Mutations in a minibinder designed against an acyl carrier protein

The target is an acyl carrier protein from Paenibacillus cellulosilyticus.

Target sequence: MRLDQRYKQVLDKYVKVSKVEITGSESFQDLGIDSMSSINLLVELEELLGVEVAPELLTEDTFSSVGKLWDVFAGLLQQRSLNV

Starting binder sequence: MSEEEEKKKERERHDRAIEYFFILLERILEKEVEDEEQYEEAKKRLEEEVDELVDFIRENAPKPDLDELLRWIEEYAEELRERLEEKLRRVKQ

The two are predicted to dock like this:
Amino acid sequence: MRLDQRYKQVLDKYVKVSKVEITGSESFQDLGIDSMSSINLLVELEELLGVEVAPELLTEDTFSSVGKLWDVFAGLLQQRSLNV
Amino acid sequence: MSEEEEKKKERERHDRAIEYFFILLERILEKEVEDEEQYEEAKKRLEEEVDELVDFIRENAPKPDLDELLRWIEEYAEELRERLEEKLRRVKQ
């Protein structure tokens, strides 16, 4: 799976390990990203993409992998596109 | 954008991240506490997460805001501690 380029650009600011390819199945812990850093990453992504993550989507499952977090944002972007 | 507007946006980002952190922390703490061992594990988790938040604020908050933000965090963390203790009291009756 290839990561969205905007997500990759933000994610690269937070990654603390050498990894040649990030596929989306990694946990944030695997990448050296702690709880607070992953939340800060989420907020930065909200600002970049112009969307807001609703409180019910702020769950442990959302942060269980790099791909899971992106799935939330991809859904928000699709919803915004359908409503325009 | 002026310097004042940029500082306001940065403050809003930190406030939002803190709010999200506590939402997630409350959901983690909503797990059942059935005995003292689970209580101690939950308390340890709470204190570790609060320490991470304090470190984030010390590292990233503008200096004029630091004391107020840390006071807010400690007050809210104390509320969470009390809620966790109440869960244990309910189990023991």
């Amino acid at each position: 799976m290839r990561l969205d380029q905007r997500y990759k650009q933000v994610l690269d600011k937070y990654v603390k390990v050498s990894k040649v390819e990030i596929t989306g199945s990694e946990s944030f812990q695997d990448l050296g990203i702690d709880s607070m850093s992953s939340i800060n990453l989420l907020v930065e992504l909200e600002e970049l993409l112009g969307v807001e993550v609703a409180p019910e989507l702020l769950t442990e499952d959302t942060f269980s992998s790099v791909g899971k977090l992106w799935d939330v944002f991809a859904g928000l972007l699709q919803q915004r596109s359908l409503n325009v | 954008m002026s310097e004042e507007e940029e500082k306001k946006k940065e403050r809003e980002r930190h406030d939002r991240a803190i709010e999200y952190f506590f939402i997630l922390l409350e959901r983690i703490l909503e797990k059942e506490v059935e005995d003292e061992e689970q209580y101690e594990e939950a308390k340890k988790r709470l204190e570790e997460e609060v320490d991470e938040l304090v470190d984030f604020i010390r590292e990233n908050a503008p200096k004029p805001d630091l004391d107020e933000l840390l006071r807010w965090i400690e007050e809210y963390a104390e509320e969470l501690r009390e809620r966790l203790e109440e869960k244990l009291r309910r189990v023991k009756q």

All structures and binding effects described here come from computation, not from measurement.

1. The first mutant carries M1→P, at the binder's N-terminus, where methionine has no lasting contact with the target. Predicted binding is essentially that of the parent, meaning the best design so far, here the starting one. Proline makes no lasting contact either, and the mutation is not kept.

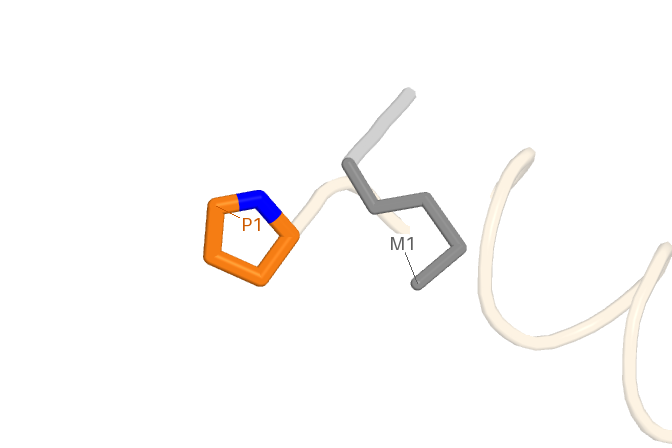
M1→P, with no target residue near enough to draw; the close-ups show old side chains in gray, new ones in orange and target residues in blue. Only one of the repeated predictions is pictured each time, with dashes for its possible hydrogen bonds; the discussion ignores those that don't recur across predictions.

2. R45→K, in the binder's second helix, replaces an arginine that forms a salt bridge with target E60. The mutation is predicted to leave binding about the same, and the parent stands. The shorter lysine keeps the charge but loses the bridge and only grazes target S35, suggesting that this ion pair contributes little.

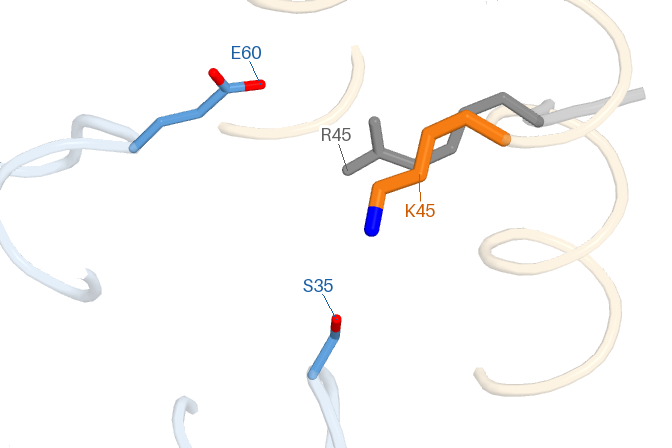
R45→K beside target S35 and E60.

3. This mutant combines A17→I in the first helix with E52→W in the second. A17 lightly touches target M36, I39, N40 and V43, while binder E52 lies against the like-charged target D34. The pair is predicted to weaken binding and is dropped. I17 meets target I39 and V43, and W52 covers D34, S35 and M36, but binder L53 loses target M36, F56 loses N40 and L24 loses T59. The added bulk may displace neighbouring contacts, though neither mutation can be singled out.

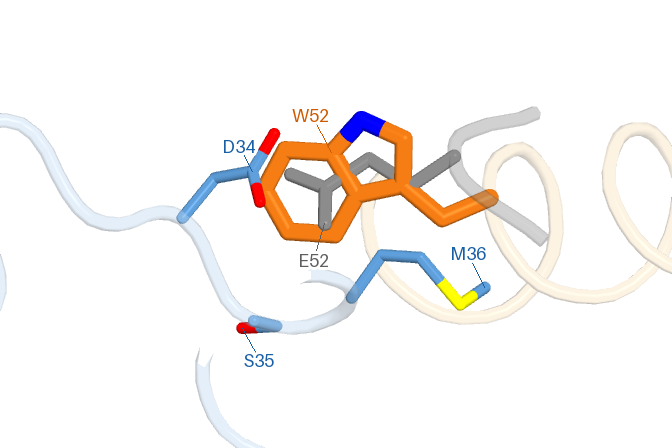
E52→W with target D34, S35 and M36.

4. I18→R alters a first-helix residue that just reaches target M36, and E52→K reverses the binder's charge next to D34. Together they are predicted to weaken binding greatly, so the parent remains. The mutant cannot be placed reliably on the target, leaving no contacts to explain the result. Lysine might suit a nearby aspartate, but any benefit could be masked by putting a charge at the hydrophobic position 18.

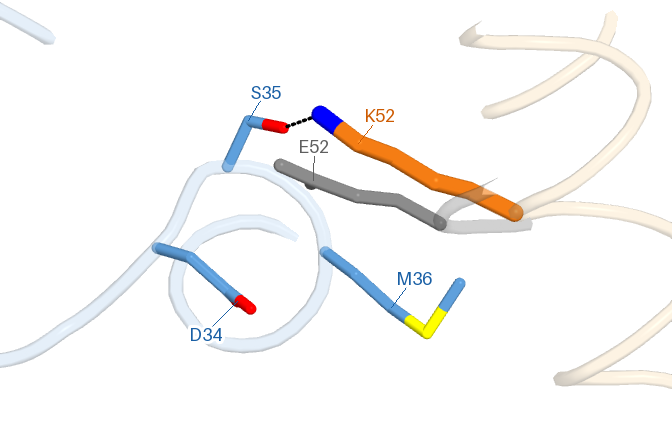
E52→K near target D34, S35 and M36.

5. A17→Y changes only the alanine facing target M36, I39, N40 and V43. Predicted binding is far weaker, and the mutation is discarded. No reliable complex emerges. Since even alanine brushes these residues, there is probably too little room for an aromatic ring.

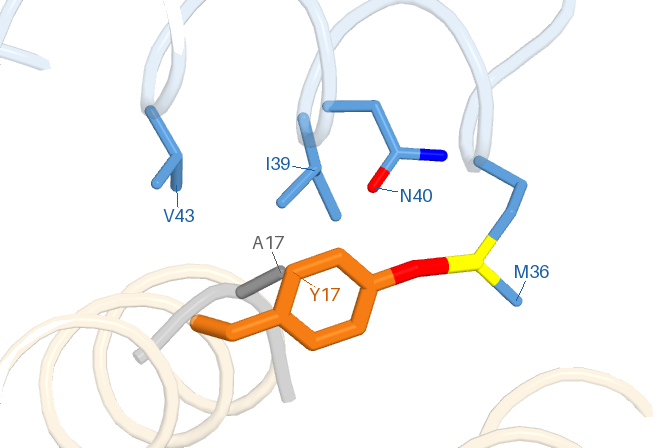
A17→Y with target M36, I39, N40 and V43.

6. Y20→A removes a first-helix ring that rests on target L42, V43, E46 and L58 and hydrogen-bonds to E46. Binding is predicted to change little, and the parent is retained. Alanine keeps only L58, but binder R16 now reaches the target's E52 and the backbone of V53, and binder I23 meets P55. These neighbours may compensate for the missing ring.

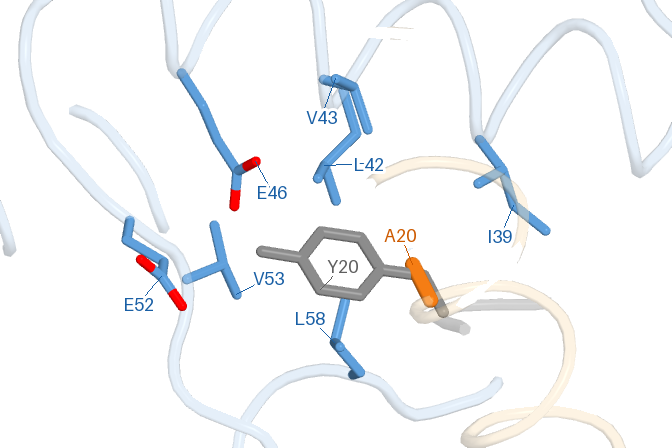
Y20→A with target residues including L42, V43, E46 and L58.

7. E52→D shortens the binder's acidic side chain beside target D34. The prediction shows no real change in binding, and the mutation is not adopted. Aspartate makes no persistent contact with the target, so the like-charge pairing seems to cost little, or its removal is offset by the lost packing.

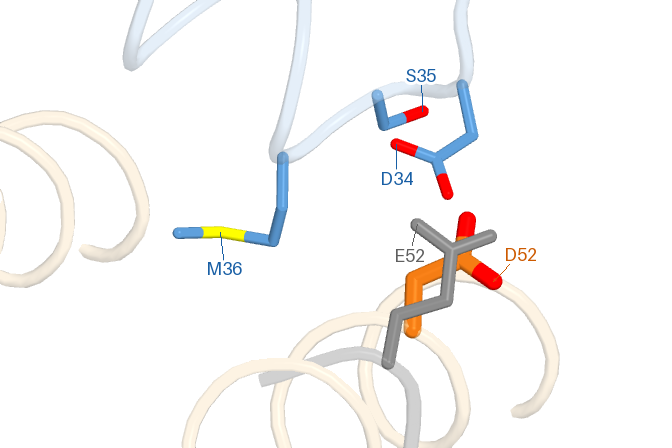
E52→D near target D34, S35 and M36.

8. Y20→K is paired with L24→A, a helical turn further on. The tyrosine contacts target L42, V43, E46 and L58, and the leucine contacts I39, L58, T59 and F63. The mutant is predicted to bind about as well as the parent, which stays. K20 lays its hydrocarbon stem along L42, V43 and L58, forms a salt bridge with E46 and hydrogen-bonds to the backbone of target V53, while A24 falls out of contact. A gain at one position may cancel a loss at the other, or both may be neutral.

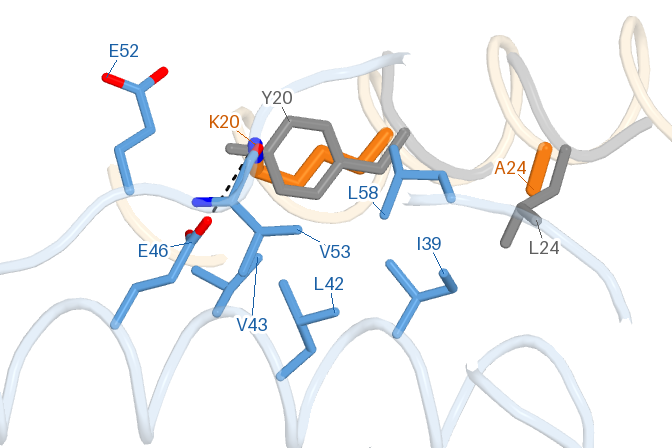
Y20→K and L24→A with target residues including I39, L42, V43, E46 and L58.

9. A17→V enlarges the alanine that skims target M36, I39, N40 and V43. This is predicted to strengthen binding, and the mutant becomes the parent. Valine sits firmly against I39, N40 and V43; binder R13 also gains a salt bridge with target E44, and binder E52 no longer lies close to the charge of D34. A small branched side chain apparently fills a space that tyrosine, and possibly isoleucine, overfills.

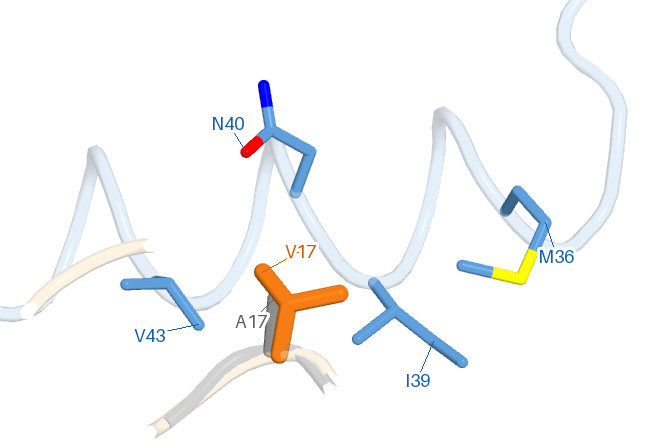
A17→V with target M36, I39, N40 and V43.

10. D15→E changes a first-helix residue with no regular target contact, and L53→A trims a second-helix leucine resting on target M36. Stronger binding is predicted, and both mutations are carried forward. E15 remains out of contact and A53 still touches M36. Binder V17 now reaches M36 too, and Y20 reaches I39, although L24 loses I39 and L58. The smaller residue may let M36 settle between the helices, and glutamate generally favors a helix more than aspartate does, but their shares cannot be separated.

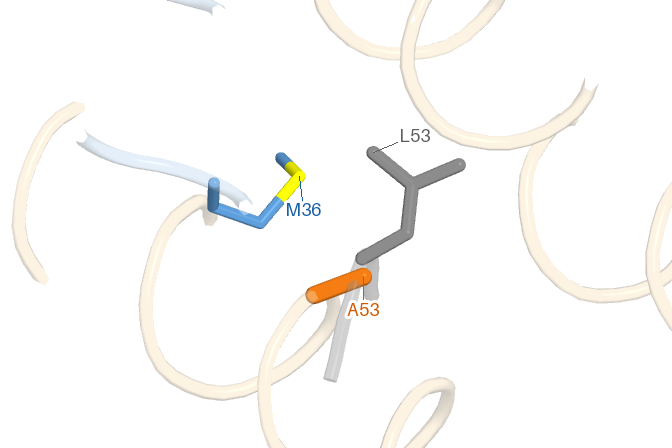
L53→A beside target M36.

11. L24→R replaces the leucine against target T59 and F63, and K31→L removes a binder loop lysine that pairs with target E60. The combination is predicted to weaken binding and is set aside. R24 keeps only F63, and L31 has no stable contact. Either a charge beside the hydrophobic F63 or the lost salt bridge could be responsible.

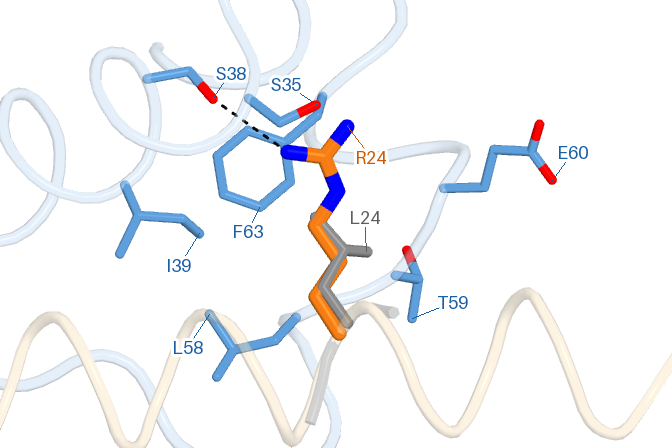
L24→R with target residues including T59, E60 and F63.

12. E49→K and F56→L both lie in the binder's second helix, where E49 hydrogen-bonds to target S35 and F56 lies across M36 and N40. They are predicted to weaken binding sharply, and neither is kept. K49 preserves the hydrogen bond, whereas L56 holds M36 but no longer reaches N40. Loss of the broad ring is a plausible cause, although the charge reversal may also matter.

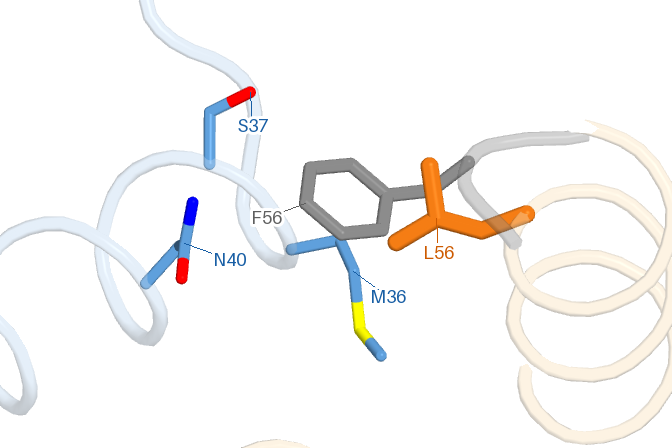
F56→L with target M36, S37 and N40.

13. F21→E and F56→I replace the phenylalanines that flank target M36, with F21 also touching S35 and F56 touching N40. Predicted binding falls steeply, and the parent is unchanged. E21 only brushes target I39, and I56 retains M36 alone. Binder V17 loses M36 and V43, and A53 loses M36. This suggests that the hydrophobic enclosure of the methionine has opened, and that a carboxylate is a poor substitute in its wall.

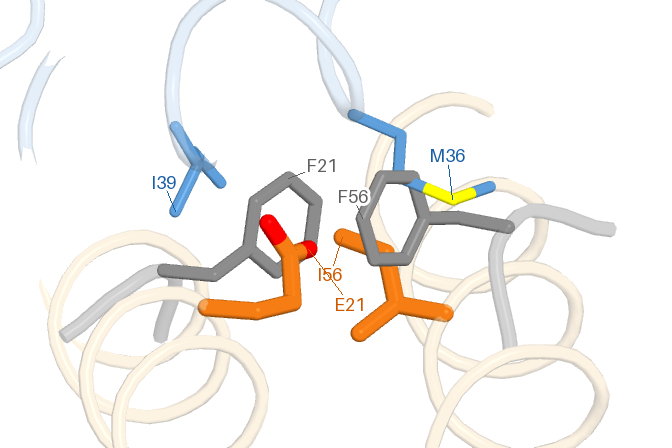
F56→I and F21→E with target M36 and I39, the old binder superimposed on the new pose.

14. R13→Q removes a first-helix arginine that leans on target V43 and forms a salt bridge with E47. Little difference in binding is predicted, so arginine stays. Glutamine makes only glancing contact with E47, while binder E52 gains a hydrogen bond to the backbone of target M36. The salt bridge appears dispensable.

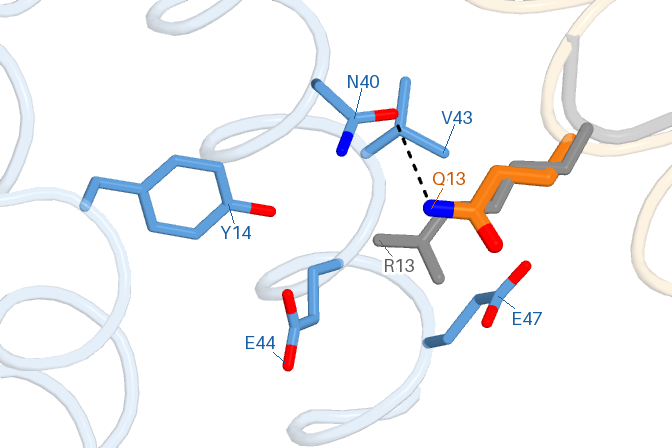
R13→Q with target residues including V43, E44 and E47.

15. V17→A restores the original residue opposite target M36, I39, N40 and V43, and I28→T alters a first-helix residue touching target E60. Binding is predicted to stay roughly level, and the parent is kept. A17 touches its neighbours only lightly, T28 maintains the E60 contact, and binder F56 gains target S37. Valine's earlier advantage may depend on its surroundings, which now include A53, or threonine may compensate; the contacts do not settle which.

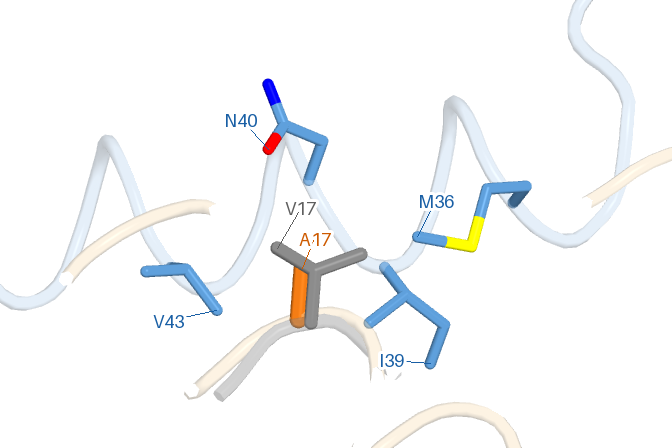
V17→A with target M36, I39, N40 and V43.

16. F21→I and F56→Q change the rings that contact target S35, M36 and N40. A large loss of binding is predicted, and the mutant is rejected. Both new residues touch only M36, while binder V17 loses M36 and N40 and L24 loses T59. Touching the methionine is apparently insufficient, and these narrower side chains probably cover less of the surface around it.

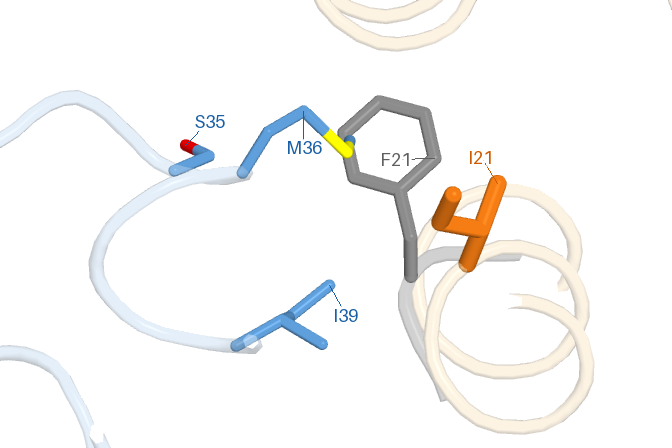
F21→I with target S35, M36 and I39.

17. R13→W is combined with Y20→K. The arginine contacts target V43 and E47, and the tyrosine contacts I39, L42, V43, E46 and L58. The pair is predicted to strengthen binding, giving a new parent. W13 spreads over V43, E44 and E47 and hydrogen-bonds to target N40. K20 keeps the tyrosine's hydrophobic partners and turns its hydrogen bond with E46 into a salt bridge. Both seem to suit a surface mixing greasy and polar groups, but neither is tested alone.

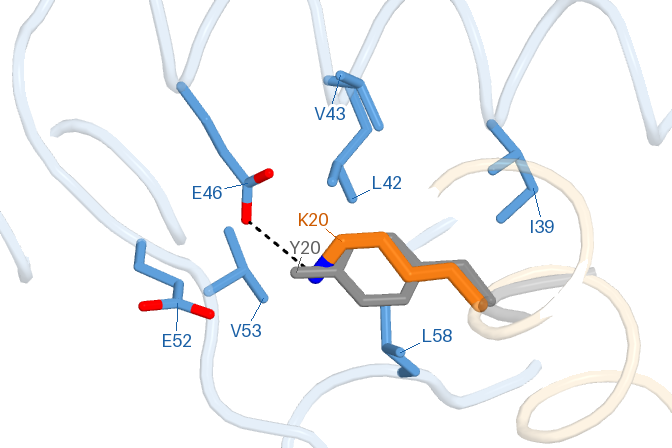
Y20→K with target residues including I39, L42, V43, E46 and L58.

18. R90→E reverses a charge in the binder's third helix, at a position with no sustained target contact. Predicted binding is practically unaltered, and the mutation is not retained. Glutamate also stays clear of the target, which probably explains the indifference.

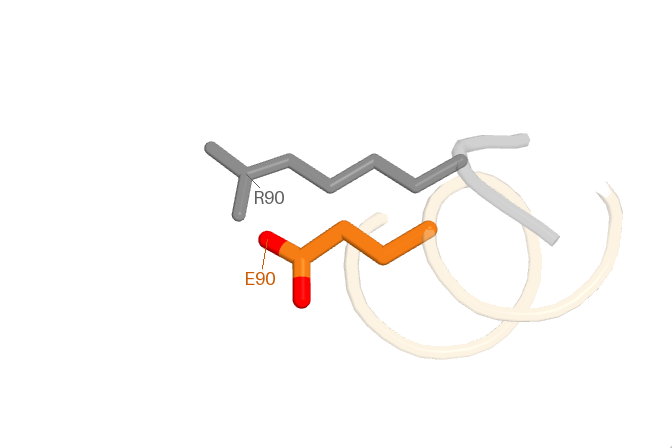
R90→E, with no target residue near enough to draw.

19. F21→I, at the ring against target S35 and M36, is paired with E32→K, in a binder loop that has no steady contact at this position. The mutant is predicted to bind much more weakly and is discarded. I21 keeps only M36, binder V17 loses M36 and I39, and R16 loses V43. Because K32 also makes no lasting contact and F56 is intact, loss of the F21 ring is the likelier cause, though an indirect effect of the charge change is possible.

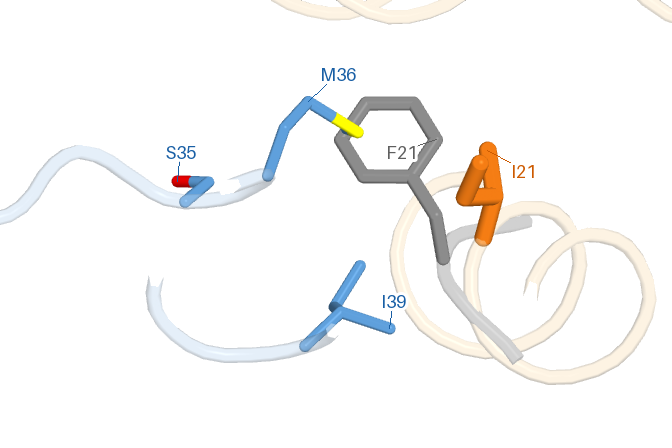
F21→I beside target S35, M36 and I39.

The best design is mutant 17, which carries R13→W, D15→E, A17→V, Y20→K and L53→A. It has a confidently modelled interface and is predicted to bind far more strongly than the starting design.

Final binder sequence: MSEEEEKKKEREWHERVIEKFFILLERILEKEVEDEEQYEEAKKRLEEEVDEAVDFIRENAPKPDLDELLRWIEEYAEELRERLEEKLRRVKQ

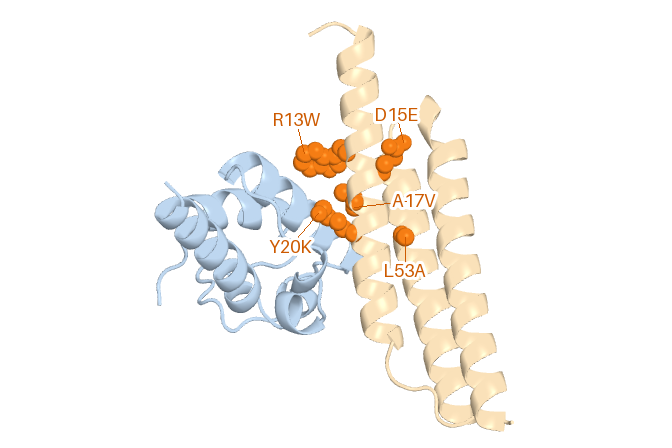
The final complex, with the target in pale blue, the binder in pale orange and the side chains that differ from the start as orange spheres.

The predictions favor a close hydrophobic fit around target M36, supplied by binder V17, F21, A53, F56 and I57. They favor keeping phenylalanine at 21 and 56: every mutant that replaces either ring is predicted to bind far more weakly, although each carries more than one mutation. Between the rings, small side chains suit best, with valine or perhaps alanine at 17, facing target I39, N40 and V43, and alanine at 53.

Along the target's stretch from V43 to E47, the predictions favor side chains that offer both nonpolar surface and a polar group, as W13 and K20 do together. Binder R16 adds salt bridges to E46 and E47, while I23, L24 and R27 hold the region from P55 to F63, though the need for most of these is untested. The salt bridges from binder positions 13 and 45 can be lost at little predicted cost, and the mutations tried alone away from the interface make no clear difference.

The changes to avoid, according to the predictions, are a bulky ring at 17 and smaller or polar replacements for the phenylalanines. With less certainty, because the evidence comes from paired mutations, they also disfavor arginine at the hydrophobic positions 18 and 24, and added bulk at 17 and 52 together.